Substitutions in a minibinder against a Pseudomonas response regulator receiver protein

Target sequence: MDNRFPLKKLVVVIEDDAAIRMLVEDMMTDFFSRCVAFPTADEGLQYLASVQGVCDLVIADYGVPGALTGADLLKEVKQRWPGVPSILTSGYASEVIEIPPHVLYLQKPWSMEALSQAVRQVSFNPL

Starting minibinder sequence: DDDDEELERMIRRLFEELLSYYRRKLAEADDDSEEGRRVRRKYEEAQFFYLQFQEYFRRKRRRRRRRRQ

Co-folded model of the target and the binder:
């Protein structure tokens, strides 16, 4: 049985590691027709503002370079564009973080299956 | 597919660079320090993602083969 389903339009990914970023970008082609990825949350926010928050999912790693953490970005997304679903990822050794309400948390390292399941949960089967 | 094989090679090279980077940092770190423990966790994280990358492209090839059949 073909397990493809209709694609959403756009996902924004924040991940500073080039290998993980490119892997995630390719994985996202199973779910979204377009993926835009940035190594910093600052660039991610600038992009989201430029498209006025028209986005089907934001996936942000917590610990990225720049002024904003991934959590800072997702707090801003929730405030400005509350209908945009979000996934926050963070490593095991990360400091205590405040996870915004209605943001799915995915602890690194995540399996391919775990990321795919999280994407389906927040963008394709909302609460 | 030549495009999928090229993408896989690019990502493999990036993972090999990432693993090499953390191996060097681990060799420089004091194993008993917080920095040493953090570097070790990052190295193990990179190893896990490398395995996920390998499995991802194996499954992608299998899915394409099944659709053709």

All structures and outcomes here were computed rather than measured, with each effect resting on a prediction model's assessment of the interface.

1. With F49→Y, the modelled interface deteriorated relative to the starting design, which remained the baseline, or best design so far. F49, on the binder's second helix, lay against target I20 and the loop residues K108, P109 and W110. Tyrosine kept these neighbours and added hydrogen bonding to W110, including its backbone. Burying a polar group means stripping water from it, and the new bonding may not have repaid that cost.

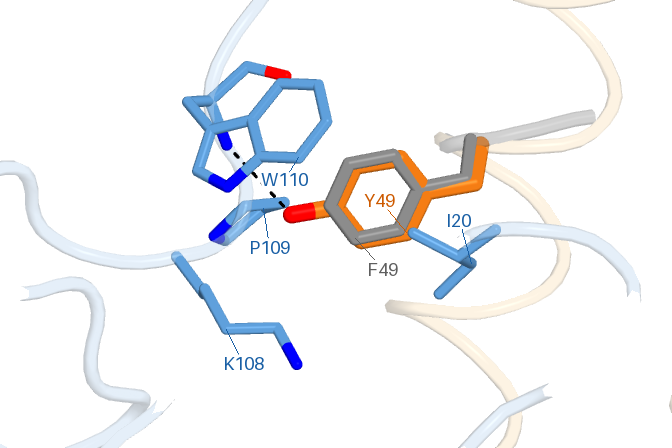
F49→Y beside target I20, K108, P109 and W110, with the old side chain in gray, the new one in orange and target residues in blue. These views use one predicted model apiece and draw its polar contacts as dashes; the text counts only contacts that most of the models share.

2. The modelled interface deteriorated under F48→M + F53→M, and the pair was dropped. On the binder's second helix, F48 had covered target P109, W110 and S111, while F53 had met target L23. The variant could not be placed reliably. Methionine is hydrophobic but flexible, so it may have been a poor replacement for a flat, rigid ring at either or both positions.

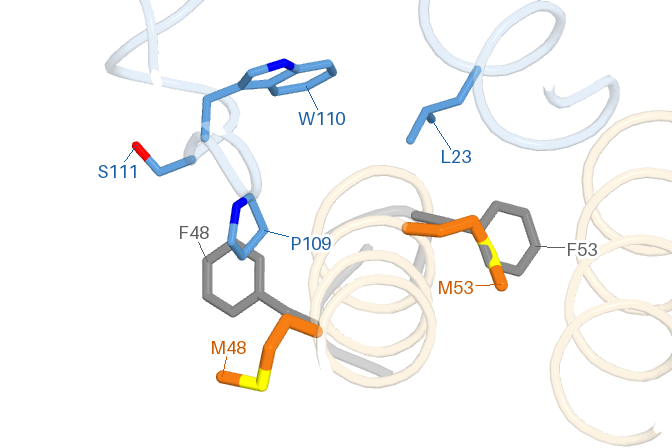
F48→M + F53→M with target L23, P109, W110 and S111.

3. R63→H caused the modelled interface to deteriorate and was not kept. R63, far along the binder's second helix, had only grazed target D30, and the variant's position on the target was uncertain. Histidine is shorter than arginine and mostly neutral, so a useful attraction to the aspartate may have been lost.

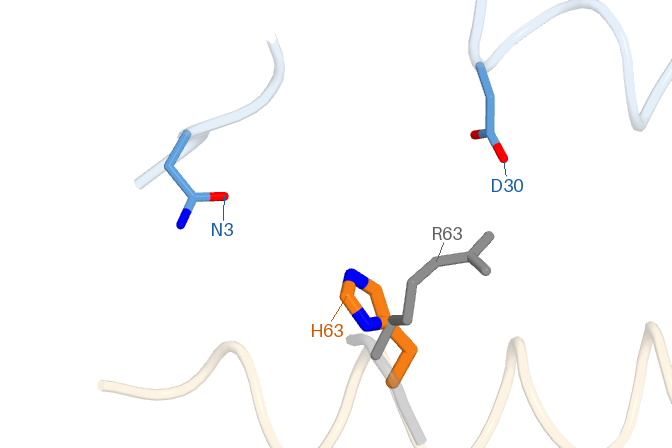
R63→H near target N3 and D30.

4. After F15→W + Q52→Y, the modelled interface deteriorated sharply, so the baseline stood. F15, on the binder's first helix, had rested against target A19 and I20. Q52, on the second, had contacted target S111 and hydrogen-bonded to the backbone of M112. No dependable arrangement emerged for the variant. Both replacements were bulkier, which makes crowding plausible, although their effects could not be separated.

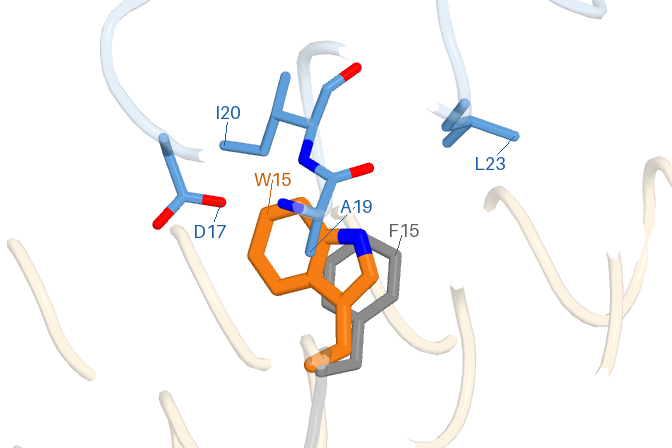
F15→W with target D17, A19, I20 and L23, the variant being overlaid on the earlier design's pose.

5. F15→K + F48→V led to a large deterioration of the modelled interface and was discarded. The model could not settle on a placement. Lysine brought a charge to the position that had faced the nonpolar target residues A19 and I20, and valine offered much less surface for covering target P109, W110 and S111. Either could have mattered.

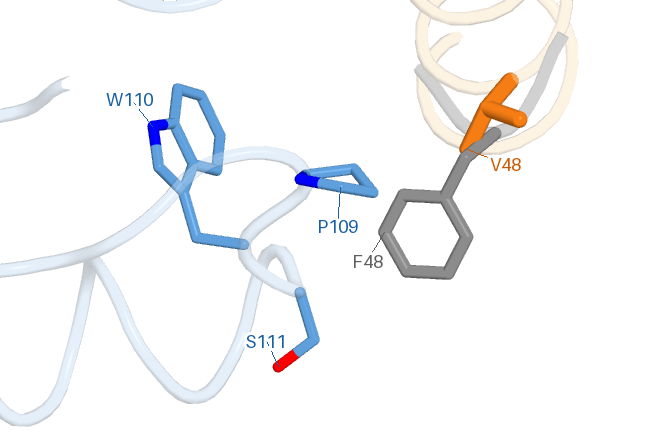
F48→V with target P109, W110 and S111.

6. For F15→Y + E55→W, the modelled interface deteriorated, and neither substitution was retained. Tyrosine added a hydroxyl to the ring that had met target A19 and I20. Tryptophan put a large ring on the binder's second helix, where glutamate had leaned against target M112. Added polarity or bulk might have been responsible, but the predicted arrangement was too doubtful to tell.

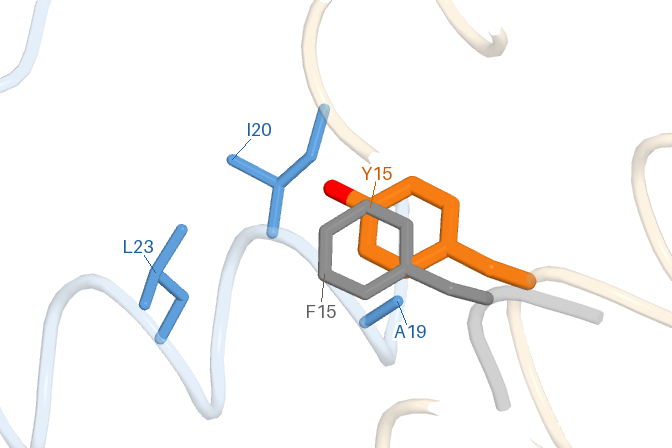
F15→Y with target A19, I20 and L23.

7. The pair F15→W + F57→V made the modelled interface deteriorate steeply, leaving the baseline in place. Binder F57 had made only marginal contact with target D26, whereas F15 had sat against target A19 and I20. The variant had no trustworthy placement. The resemblance to variant 4 suggested that tryptophan fitted poorly at position 15, though it was accompanied by another substitution each time.

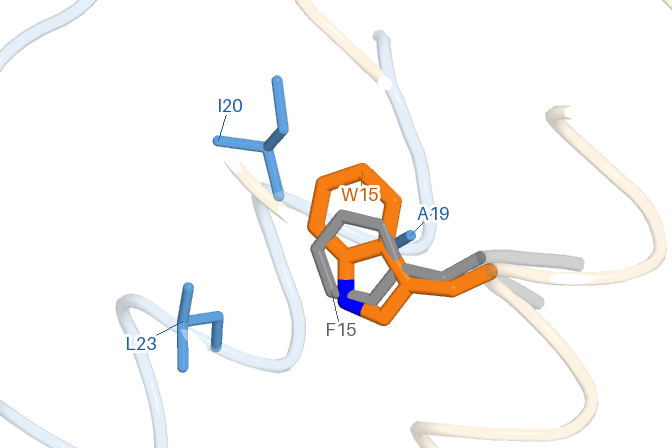
F15→W with target A19, I20 and L23.

8. When F15→Y + Y56→W was tried, the modelled interface deteriorated greatly, and the variant was set aside. Y56, on the binder's second helix, had nestled among target L23, D26, M27 and M112, hydrogen-bonding to both the side chain and backbone of D26. Tryptophan is larger and lacks the hydroxyl. The new arrangement was uncertain, but the loss exceeded that of variant 6, which shared F15→Y, hinting that position 56 was less forgiving than position 55.

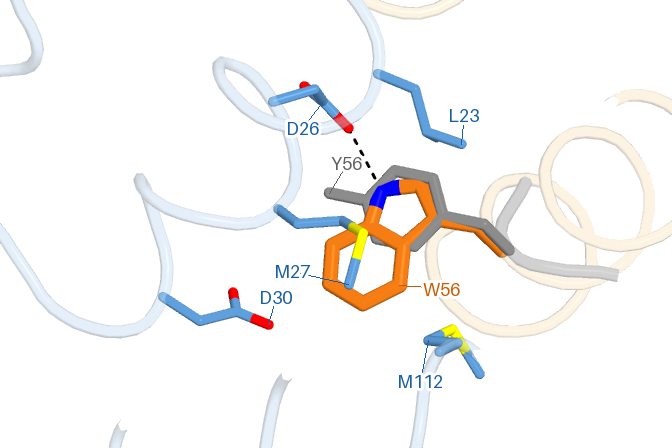
Y56→W with target L23, D26, M27, D30 and M112.

9. With R38→E, the modelled interface improved greatly, and this variant became the baseline. R38, early in the binder's second helix, had made no consistent contact with the target, and glutamate merely brushed target Y92, in a loop. So light a contact did not explain the gain. Reversing a charge in this arginine- and lysine-rich stretch may have eased repulsion within the binder or helped it settle against the target.

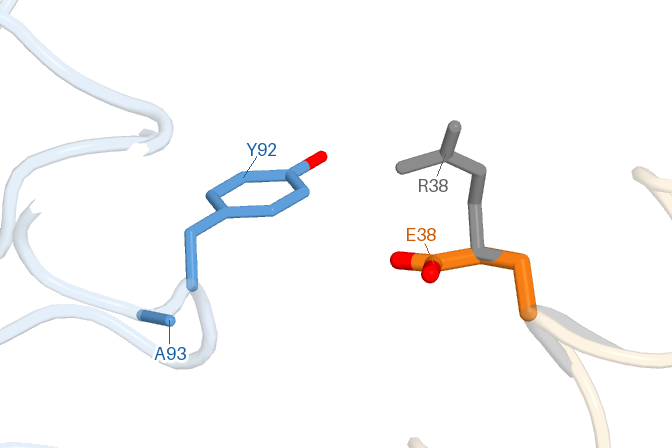
R38→E near target Y92 and A93.

10. L7→F + Q52→R produced a large deterioration in the modelled interface, and the R38→E baseline was retained. On the binder's first helix, phenylalanine kept leucine's contact with target D26 and also reached M22. Arginine at 52 only skimmed target M112, giving up glutamine's backbone hydrogen bond there and its contact with S111. Elsewhere, binder F49, F53 and E55 lost their packing against target K108, L23 and M112, respectively. Binder Y22 gained a hydrogen bond and K42 a salt bridge to target D17, but binder E45 also approached that like-charged residue. The larger side chains may have shifted the binder, trading packing for less useful polar contacts.

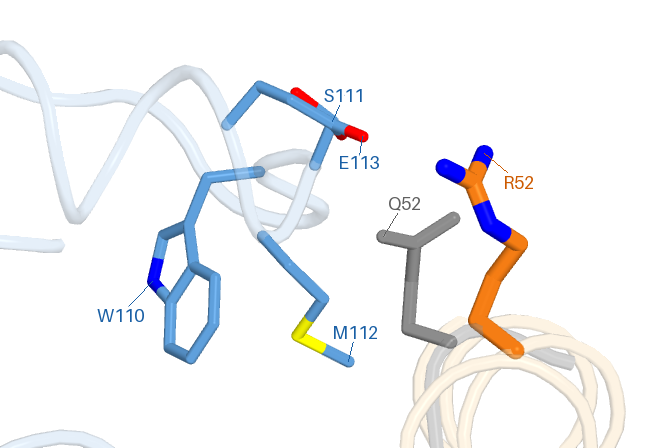
Q52→R with target W110, S111, M112 and E113.

11. Under L18→Q + Q52→T, the modelled interface improved, and both substitutions joined R38→E in the baseline. On the binder's first helix, L18 had pressed against target D17, and glutamine now hydrogen-bonded to it. An amide is a more natural partner for a carboxylate than a hydrocarbon is. Threonine at 52 gave up the backbone hydrogen bond to target M112 and only lightly touched M27, W110 and M112. The gain could have come from the polar match at 18, the smaller residue at 52, or both.

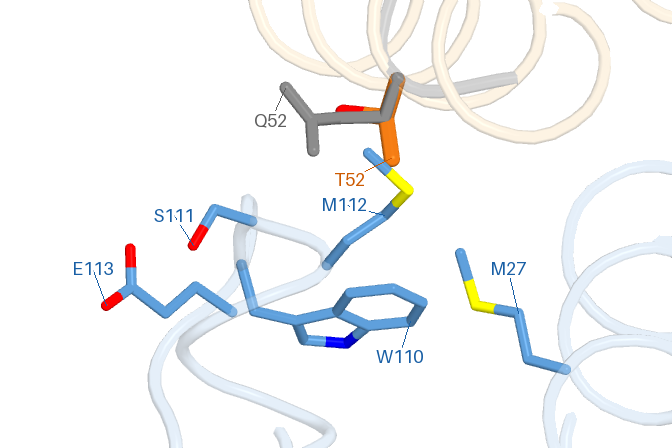
Q52→T with target M27, W110, S111, M112 and E113.

12. S20→A left the modelled interface essentially unchanged and was not adopted. Neither serine nor alanine at this position on the binder's first helix made lasting contact with the target. Alanine generally favors helices, but that brought no evident benefit here.

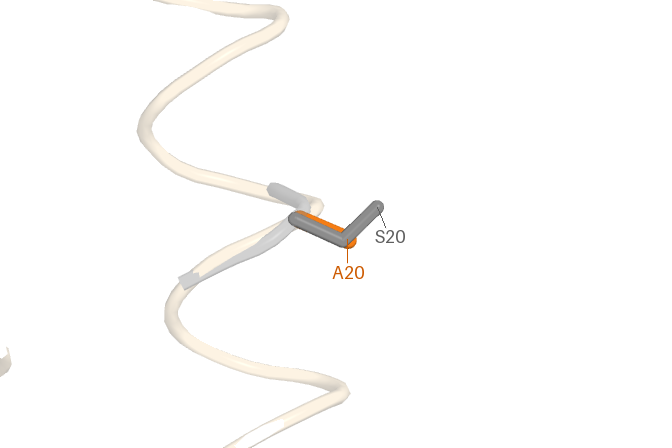
S20→A, with no target residue close enough to be drawn.

13. The modelled interface deteriorated markedly with E45→M + F49→H, so the baseline stayed. Binder E45 had been in faint contact with target G91, K108 and P109, and methionine sat more closely against the last two, though without a negative charge to complement the lysine. Histidine kept the neighbours of F49 and hydrogen-bonded to the backbone of target W110, while binder F53 lost its packing against target L23. As in variant 1, a more polar ring at 49 gained hydrogen bonding in a poorer design. This suggested a preference for a nonpolar ring, although E45→M may have contributed.

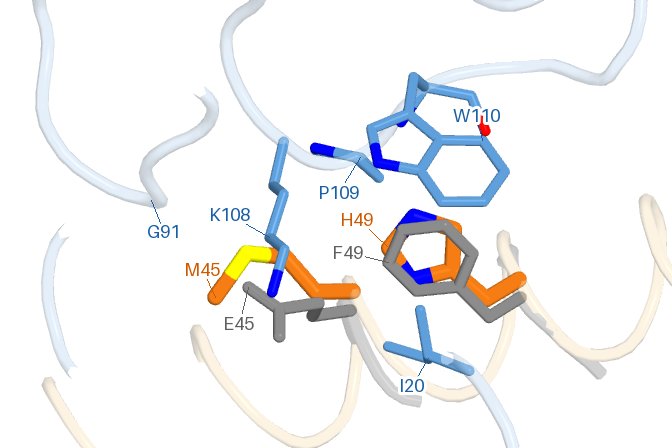
E45→M + F49→H with target I20, G91, K108, P109 and W110.

14. Following Q18→V + F48→S, the modelled interface deteriorated severely, and the pair was rejected. Valine could not maintain the hydrogen bond to target D17, and serine lost the ring's contacts with target P109, W110 and S111. Neither new residue engaged the target consistently, and binder E55 also came away from target M112. Losing a polar contact and a nonpolar one together probably accounted for the decline, in unknown shares.

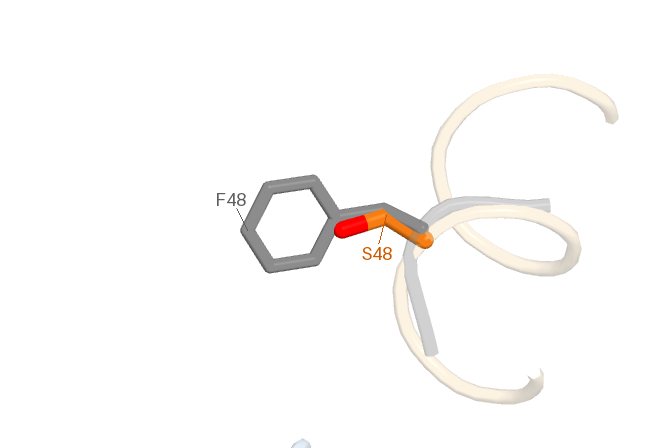
F48→S, with the old binder overlaid on the new pose and no target residue close enough to be drawn.

15. F48→W made no appreciable difference to the modelled interface, and phenylalanine was kept. Tryptophan still lay against target P109 but no longer against W110 or S111. Aromatic rings often stack well on proline. Since variants containing methionine, valine or serine at 48 had all fared worse, albeit with second substitutions, a ring over P109 may have been the important feature.

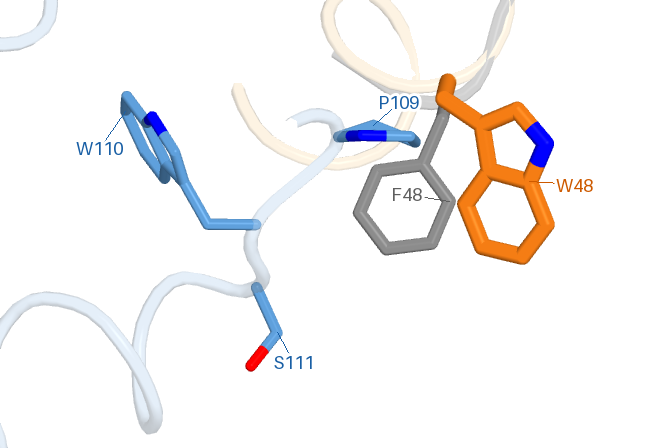
F48→W with target P109, W110 and S111.

16. With L7→I, the modelled interface held about level, and the baseline did not change. Isoleucine touched target D26 more lightly than leucine had, while binder L14, F15 and F57 gained contact with target M22, L23 and D26, respectively. These adjustments may have offset one another or simply mattered little.

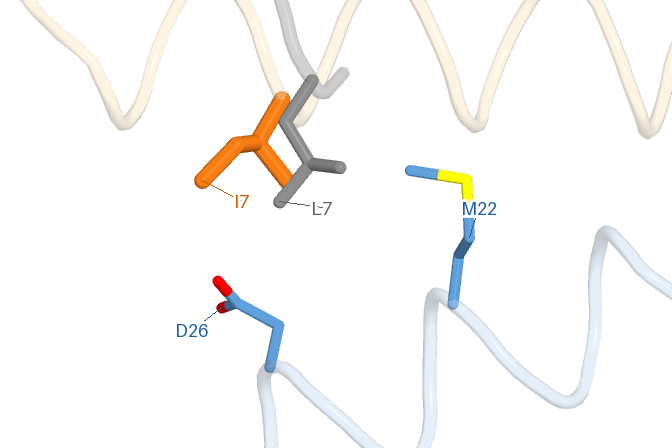
L7→I near target M22 and D26.

17. The modelled interface neither improved nor deteriorated noticeably with L7→M, which was not carried forward. Methionine grazed target M22 and D26 in place of leucine's firmer contact with D26. Binder L14 again picked up target M22, and F15 picked up L23. Position 7 appeared to accept several medium-sized hydrophobic side chains.

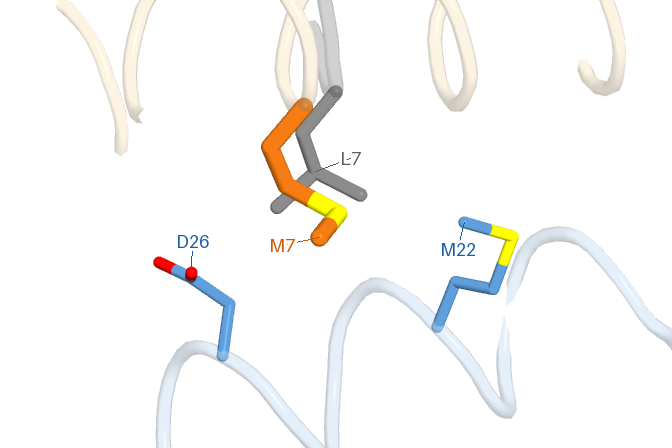
L7→M near target M22 and D26.

18. E55→K had little effect on the modelled interface, so glutamate remained. Lysine made weaker contact with target M112 than glutamate had. Tolerance of a full charge reversal suggested that the sign of the charge at binder position 55 mattered little beside this nonpolar neighbour.

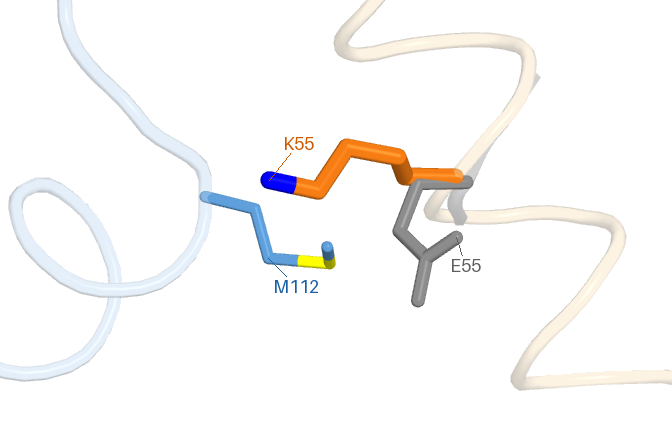
E55→K beside target M112.

19. After R67→Q, the modelled interface stayed much as it was, and the substitution was not taken up. R67, near the binder's C-terminus, had no persistent target partner, and glutamine only brushed target D2. The position probably lay too far toward the periphery to matter.

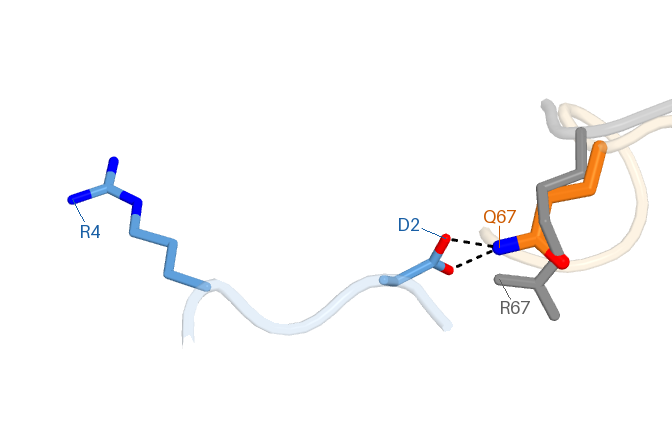
R67→Q near target D2 and R4.

The best design overall was variant 11, which carried L18→Q + R38→E + Q52→T. Its interface was predicted with confidence and was greatly improved over that of the starting design.

Final sequence: DDDDEELERMIRRLFEEQLSYYRRKLAEADDDSEEGREVRRKYEEAQFFYLTFQEYFRRKRRRRRRRRQ

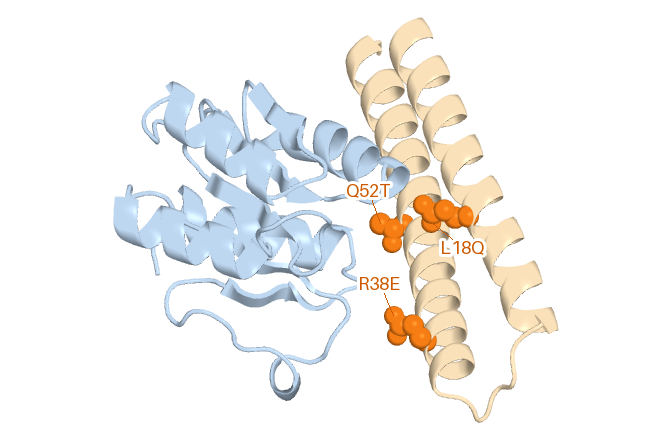
The whole final complex, with the target in pale blue, the binder in pale orange and the side chains that differ from the start as orange spheres.

Against this target, the predictions favored a nonpolar core with well-matched polar residues around it. The binder's first helix laid M10 and I11 against target M22, L14 against A18 and A19, and F15 against A19 and I20. On its second helix, F48 and F49 covered the target loop from K108 to S111, F49 also reached I20, and F53 met L23. Binder Y56 combined packing against target L23, M27 and M112 with hydrogen bonding to D26. The favored side chains were phenylalanine at 49, phenylalanine or tryptophan at 48 and, judging only from paired substitutions, phenylalanine at 15 and 53 and tyrosine at 56.

Around that core, the preferred design paired binder Q18 with target D17 and binder R41 with the backbone of target G91, while binder K60 and R63 formed salt bridges to target D26 and D30. Glutamate was strongly favored over arginine at 38, for reasons the contacts left open, and threonine at 52 was favored in combination with Q18. Binder positions 7, 20, 55 and 67 tolerated the single substitutions tried.

The predictions argued against more polar rings at 49, histidine at 63 and, again from paired substitutions, non-aromatic residues at 48, bulky residues at 52 and added size or polarity at 15. An extra hydrogen bond was not enough by itself: the models favored one at target D17 when the core packing was preserved, but not those gained by making the core more polar.